# Editing a minibinder against the Legionella Lgt1 glycosyltransferase domain

Target sequence: MTYNFNPHRHVKIWLSKDKDSFLNLENRVRLVKMRDDNPEDEITFIYDSSLLSARAQLELQTFCKQYGIIAKDVRTEIIPFCATDNQQTLIALYEDEIGNLDTGGNLAAASDILRWLKPVYDSGIYSDFDI

Starting binder, 85 residues: MSIFEKILKKLRKKIKKYRKLVKKFKKTKGKYSERKKRIIRALFRFAEKVEERIKELAEQGSSRAERYLKASDVALEMIEERLRA

Modelled complex:
Amino acid sequence: MTYNFNPHRHVKIWLSKDKDSFLNLENRVRLVKMRDDNPEDEITFIYDSSLLSARAQLELQTFCKQYGIIAKDVRTEIIPFCATDNQQTLIALYEDEIGNLDTGGNLAAASDILRWLKPVYDSGIYSDFDI
Amino acid sequence: MSIFEKILKKLRKKIKKYRKLVKKFKKTKGKYSERKKRIIRALFRFAEKVEERIKELAEQGSSRAERYLKASDVALEMIEERLRA
């Protein structure tokens, strides 16, 4: 396993419960401020396309392109690269949380699980939006 | 013993392992970079959140509580791996 701490690489994660909005306005403002405050840094935004309408996905891509943010879809950029038994255990629990929101599933718990998948923590230093 | 009580008994064993890893971390942390210490502390917090989720699911009678017992093992193994370097 190789990962390098780099204070100029940042990771944000947001699992939207609103299929028509990839990120609420307040957190979009916070993300733009982070970009403005760190013009040379790499910022990665982790999301799950299965939670979003096609329109919201297009809006996400447009926003990220406008601000030079790397958008990584859990479905195409994270899960396919998680082959170990431990990674598959975490993914199964992730899927269980997002697939059962009406019966006790929890997006915050799902987001916490994603942080410990190697493709996510290799993308940069995680921080909450209100930091 | 109910299924709920069996899950909690297994969880108590995981908490004992968690506590042993905390003690090991305190003894060896002087050899880690600040970055590595920060990661290990975040993994301990993740293990704690998994523990609380197990309690929640078990109280609901959910079979998912047993799957989270496995996630606790994953979290503890990740901590243990980081402490070995």

The site on this Lgt1 glycosyltransferase domain-containing protein includes a helical stretch from Asn86 to Glu97, a loop around Gly104, another helical stretch bearing Asp112, Ile113 and Trp116, and Tyr3 and Phe5 near the N-terminus. The binder faces it with helices 2 and 3.

All structures and outcomes here are model predictions, not experimental measurements. Each candidate is one edit of the current lead, initially the starting binder.

## 1. F46L

The binder's Phe46, in helix 2, packs against the target's Asp112, Ile113 and Trp116. For the F46L variant, the predicted strength of binding shrinks sharply. No reliable docked structure emerges. Leucine is also hydrophobic, but probably cannot cover the surface that the broad, flat ring does.

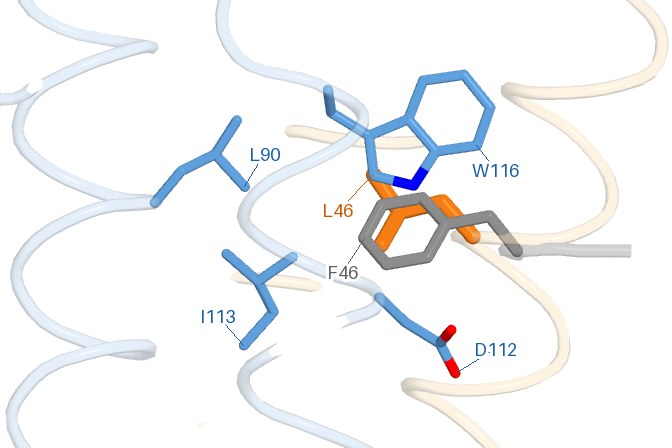
F46L beside the target's Leu90, Asp112, Ile113 and Trp116, with the old side chain gray, the new one orange and target residues blue. Here and below, any dashes link polar atoms that lie close in one sampled model; a bond that most other predictions lack is treated as absent in the text.

## 2. E77R

Glu77, in binder helix 3, hydrogen-bonds to the target's Asn86. In this binder, E77R reduces predicted binding. The placement of the complex becomes uncertain. Glutamate can accept a hydrogen bond from the asparagine amide, a role that arginine, a longer donor, is unlikely to fill.

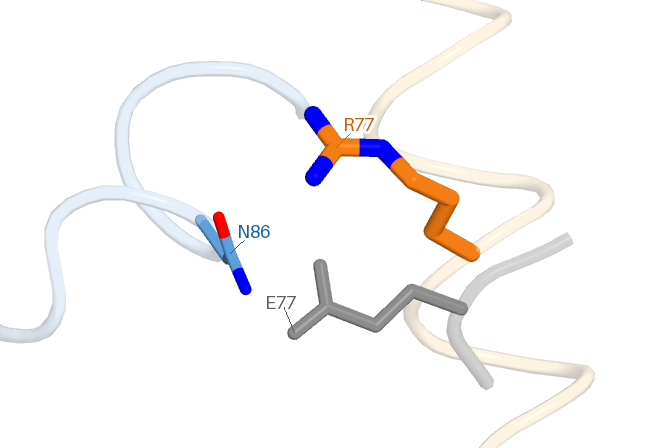
E77R with the target's Asn86.

## 3. R35K

Arg35, in binder helix 2, rests against the target's Phe5. For the R35K variant, the modelled interface binds about as well as before, and the current lead stays. Lysine also packs on Phe5, suggesting that this contact does not require arginine's guanidinium group.

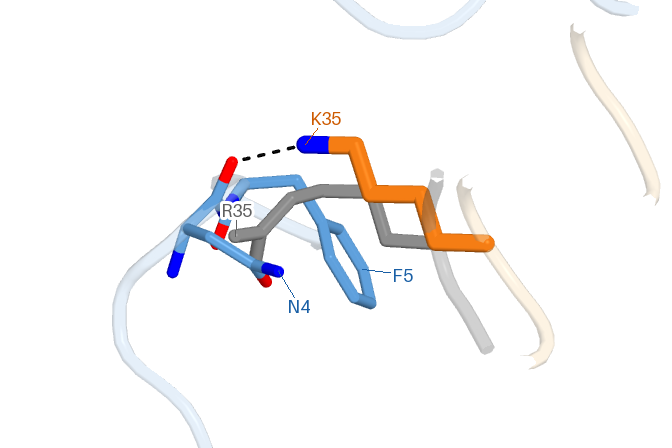
R35K near the target's Asn4 and Phe5.

## 4. K70Y

The binder's Lys70, in helix 3, lies against the target's Thr89. Relative to the current lead, K70Y is predicted to disfavor complex formation. The candidate has no well-defined position on the target. A rigid ring may fit poorly where a flexible chain could bend around the threonine.

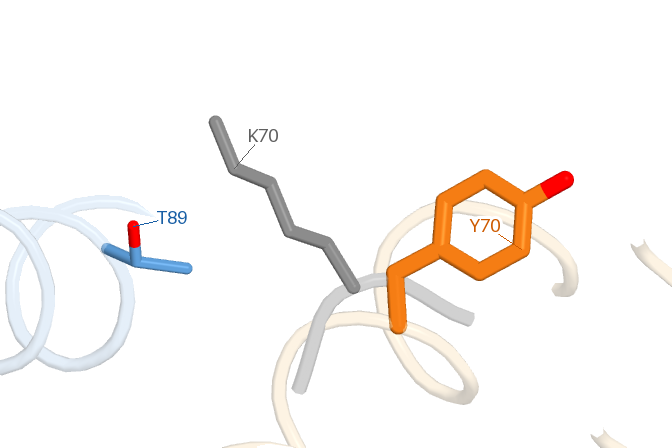
K70Y with the target's Thr89.

## 5. R64N

Arg64, in binder helix 3, packs on the target's Asp96 and forms a salt bridge with it. For the R64N variant, computed binding weakens greatly. No trustworthy complex is obtained. Asparagine is short and neutral, so it presumably lacks both the reach and the charge for this acidic patch.

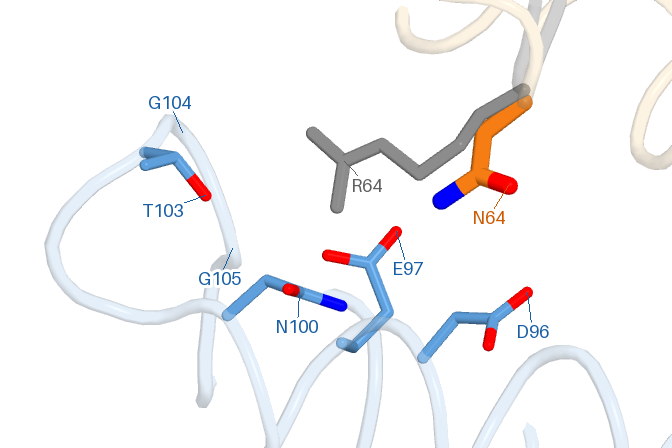
R64N among the target's Asp96, Glu97, Asn100, Thr103, Gly104 and Gly105.

## 6. K49F

The binder's Lys49, in helix 2, makes a salt bridge with the target's Asp112. In this binder, K49F cuts predicted binding severely. The docking is too uncertain to give new contacts. Phenylalanine removes the ion pair and would put a nonpolar ring beside a carboxylate, a likely double cost.

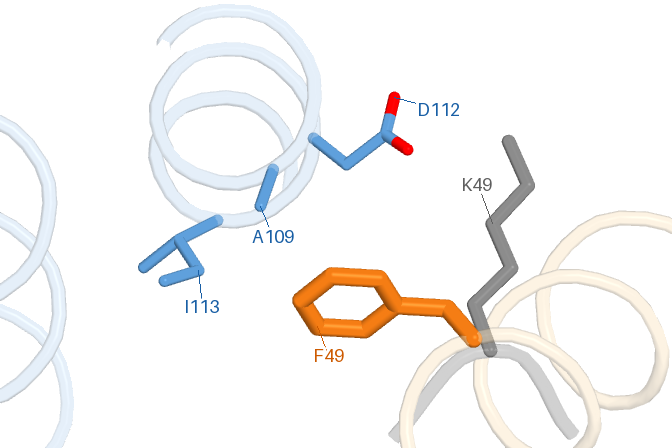
K49F near the target's Ala109, Asp112 and Ile113.

## 7. Y68M

Tyr68, in binder helix 3, packs on the target's Leu93 and Glu97 and hydrogen-bonds to Glu97. The Y68M interface is expected to bind far worse. The model cannot place this candidate with confidence. Methionine offers neither a ring nor a hydroxyl, and either loss could be responsible.

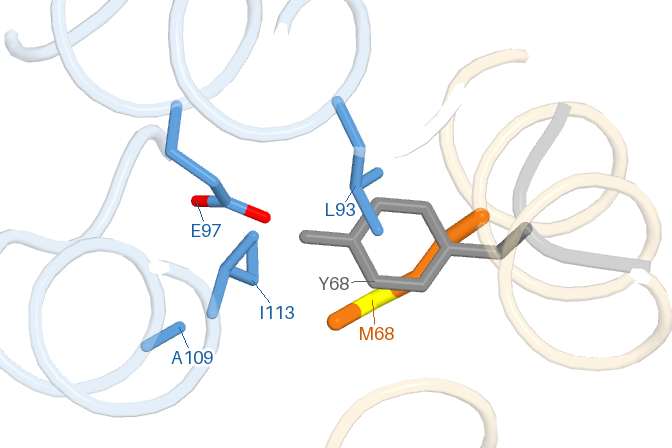
Y68M with the target's Leu93, Glu97, Ala109 and Ile113.

## 8. L43M

The binder's Leu43, in helix 2, sits against the target's Trp116. Relative to the current lead, L43M strongly disfavors complex formation in the prediction. No dependable arrangement is found. Since both residues are hydrophobic and similar in size, leucine's branched shape may be what suits the indole ring.

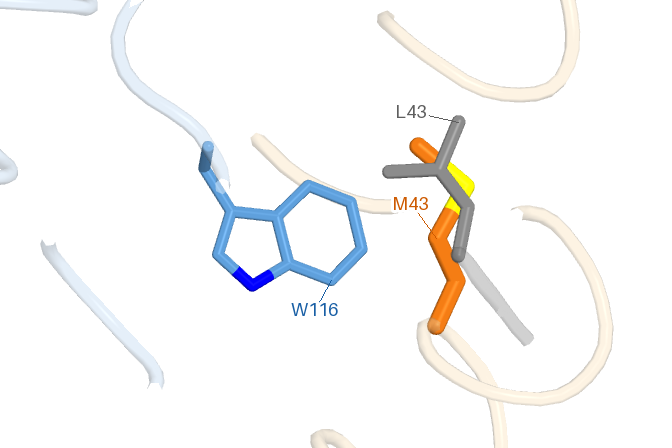
L43M beside the target's Trp116.

## 9. L57F

Leu57, in binder helix 2, has no consistent contact with the target. For the L57F variant, the predicted strength of binding grows, and this candidate becomes the current lead.

Phe57 makes no lasting target contact either. Elsewhere, the binder's Arg35 gains packing on the target's Ile125, while its Arg67 and Ala71 gain packing on Leu93. The larger ring may adjust how the binder's helices sit together, improving the fit indirectly.

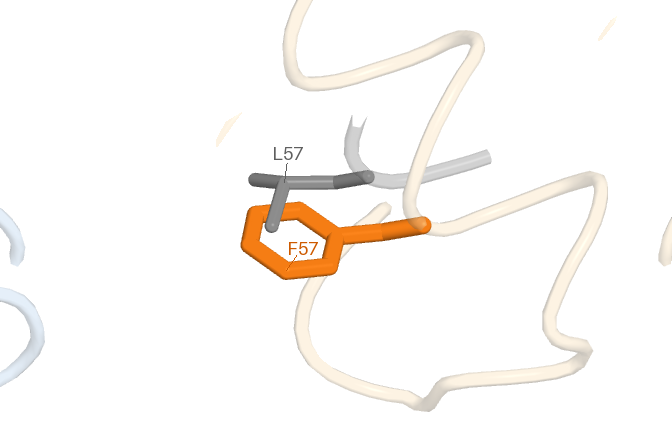
L57F, with no target residue near enough to draw.

## 10. I39A

In the current lead, Ile39 of helix 2 packs on the target's Tyr3 and Trp116. In this binder, I39A greatly reduces modelled binding. The bound geometry is left unresolved. Alanine's lone methyl group probably leaves a gap where isoleucine reached both aromatic residues.

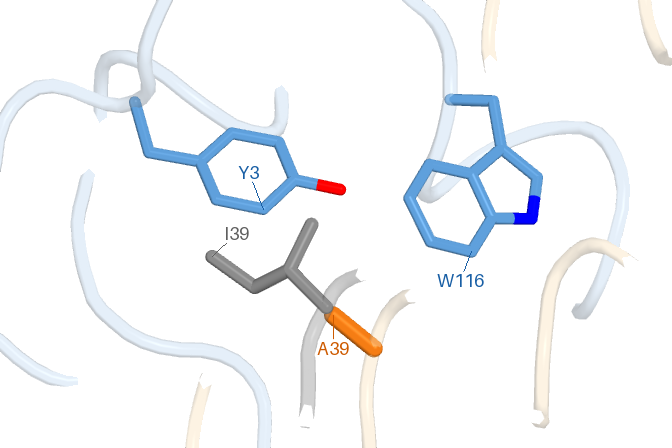
I39A with the target's Tyr3 and Trp116.

## 11. V74P

The binder's Val74, in helix 3, nestles against the target's Asn86, Thr89 and Leu90. The V74P interface is predicted to bind much worse. No convincing complex forms in the model. Proline lacks the amide hydrogen that a helix needs, so it may distort the backbone as well as disturb local packing.

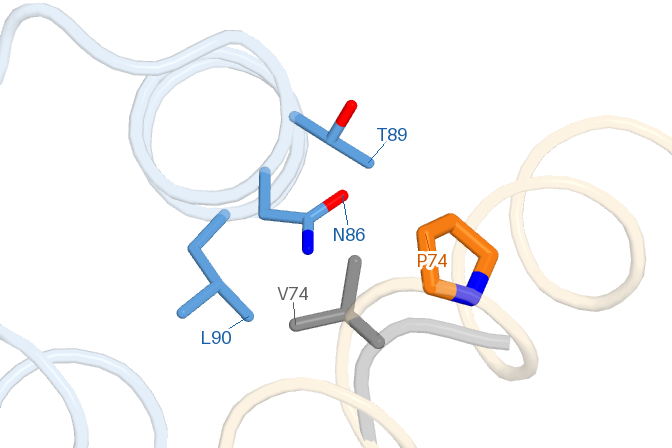
V74P near the target's Asn86, Thr89 and Leu90.

## 12. F46L

This edit returns, now alongside Phe57, in a binder whose Phe46 packs on the target's Leu90, Ile113 and Trp116. Relative to the current lead, F46L is again computed to disfavor complex formation heavily. Its placement remains unreliable. The same result in both backgrounds supports a need for the aromatic ring.

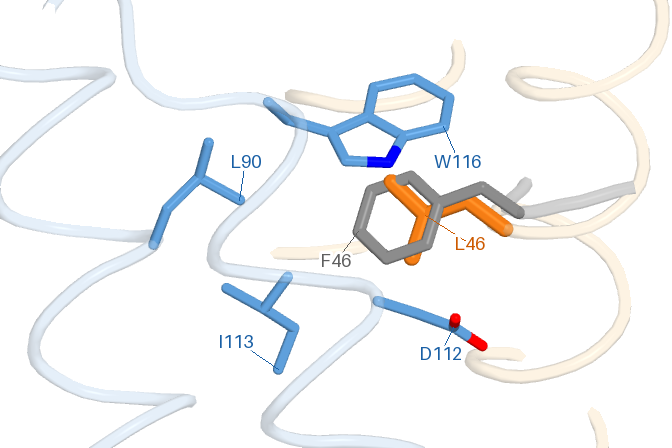
F46L among the target's Leu90, Asp112, Ile113 and Trp116.

## 13. R53S

Arg53, in binder helix 2, forms a salt bridge with the target's Glu97 and a hydrogen bond to the backbone of Gly104. For the R53S variant, expected binding strength falls steeply. The model settles on no clear docking. Serine is uncharged and probably too short to link the target's helix and loop.

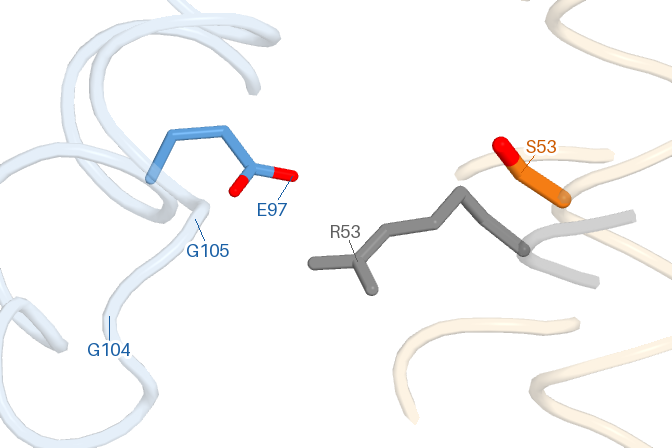
R53S with the target's Glu97, Gly104 and Gly105.

## 14. R64N

This edit also recurs with Phe57 present, where the binder's Arg64 still packs and pairs with the target's Asp96. In this binder, R64N lowers predicted binding drastically. Once more the complex is poorly defined, suggesting that the gains from L57F cannot replace a long, positive side chain here.

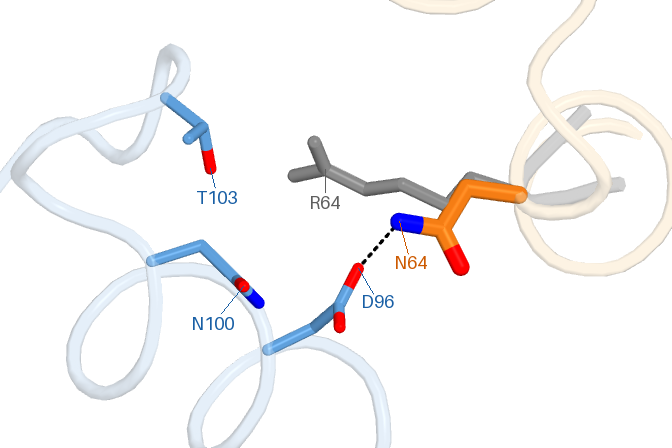
R64N near the target's Asp96, Asn100 and Thr103.

## 15. R35D

The binder's Arg35 now packs on the target's Phe5 and Ile125. For the R35D variant, the modelled interface binds better, and this candidate becomes the current lead.

Asp35 keeps the Phe5 contact but not the one with Ile125. The binder's Phe46 and Lys49 gain packing on the target's Asp112, and Arg64 gains a salt bridge with Glu97, while Tyr68 loses a hydrogen bond to Asp96. The local contacts do not explain the improvement. Aspartate might ease repulsion in this very basic stretch of the binder, which the earlier lysine could not do.

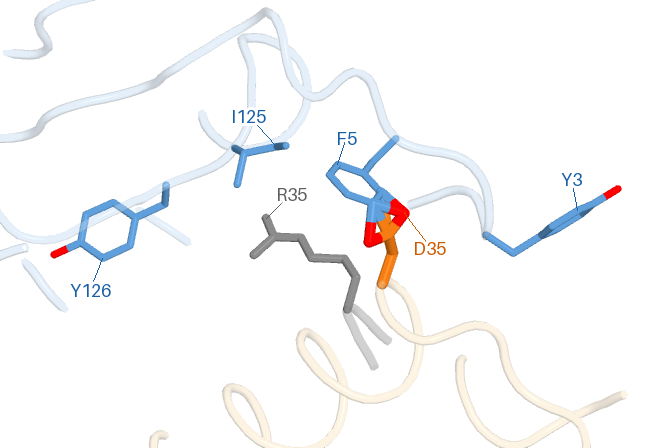
R35D with the target's Tyr3, Phe5, Ile125 and Tyr126.

## 16. A42E

Ala42, in binder helix 2, lies against the target's Trp116. Relative to the current lead, A42E is predicted to disfavor complex formation strongly. Glu42 still packs on Trp116 and even adds a salt bridge with the target's Arg115. The cost of crowding and partly burying a carboxylate beside the indole probably outweighs that new pair.

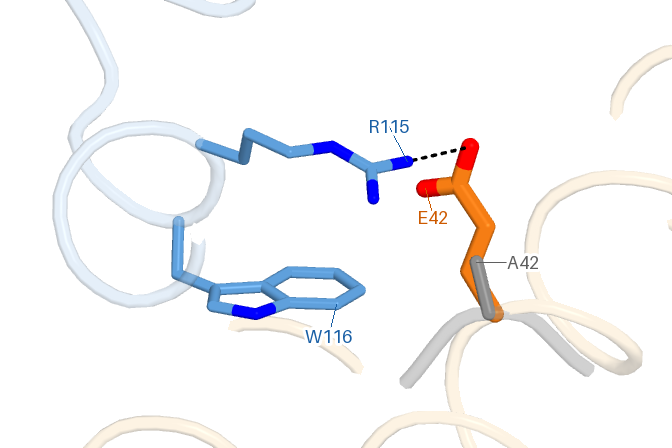
A42E beside the target's Arg115 and Trp116.

## 17. R38Y

Arg38, in binder helix 2, makes no sustained contact with the target. For the R38Y variant, the computed strength of binding shrinks. Tyr38 only grazes the target's Arg115 and Tyr126, so the ring appears to add little packing. These contacts leave the decline unexplained.

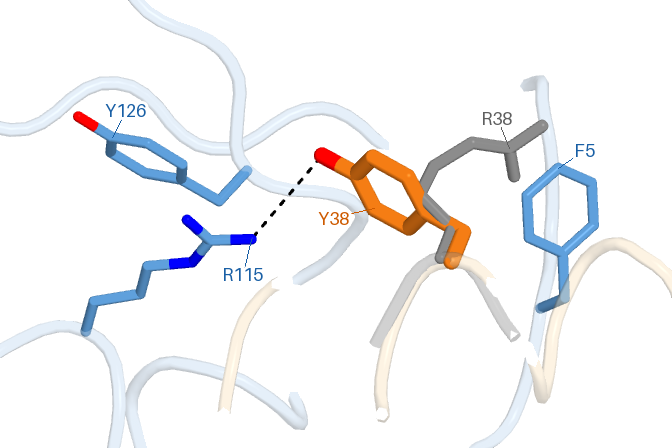
R38Y near the target's Phe5, Arg115 and Tyr126.

## The final design

The best design carries L57F and R35D. It is predicted to bind far better than the starting binder, with a confidently modelled interface.

Final sequence: MSIFEKILKKLRKKIKKYRKLVKKFKKTKGKYSEDKKRIIRALFRFAEKVEERIKEFAEQGSSRAERYLKASDVALEMIEERLRA

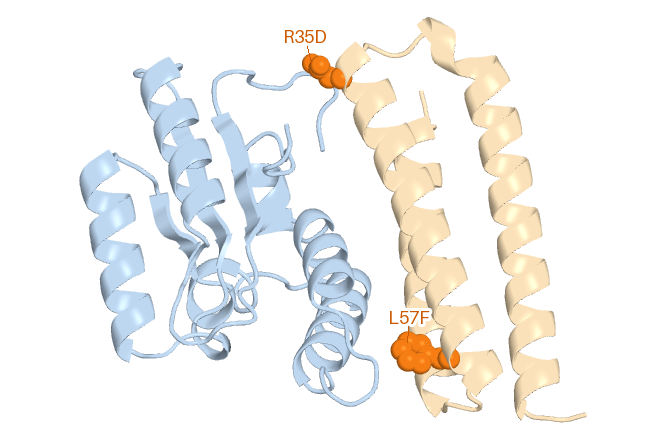
The whole final complex, with the target pale blue, the binder pale orange and the side chains changed by L57F and R35D as orange spheres.

## What this target wants from a binder

The predictions favor a closely fitted hydrophobic center around the target's Trp116, Ile113 and Leu90. On the binder, this means an aromatic ring at Phe46, branched side chains at Ile39 and Leu43, a small Ala42 and a helix-compatible residue at Val74. Met78 also contacts Trp116, though it is untested.

Around that center, they favor long, positive binder side chains facing the target's acids: Lys49 with Asp112, Arg53 with Glu97, and Arg64 with Asp96 and Glu97. The binder's Tyr68 supplies both packing and a hydrogen bond at Leu93 and Glu97, its Glu77 partners Asn86, and its flexible Lys70 is preferred to tyrosine.

The edits to avoid are those that shrink or reshape the hydrophobic contacts, remove the salt bridges, put a charge at position 42, add a ring at 38 or introduce proline into helix 3. The predicted gains come instead from phenylalanine at 57 and aspartate at 35, which lie outside the center and leave its side chains in place.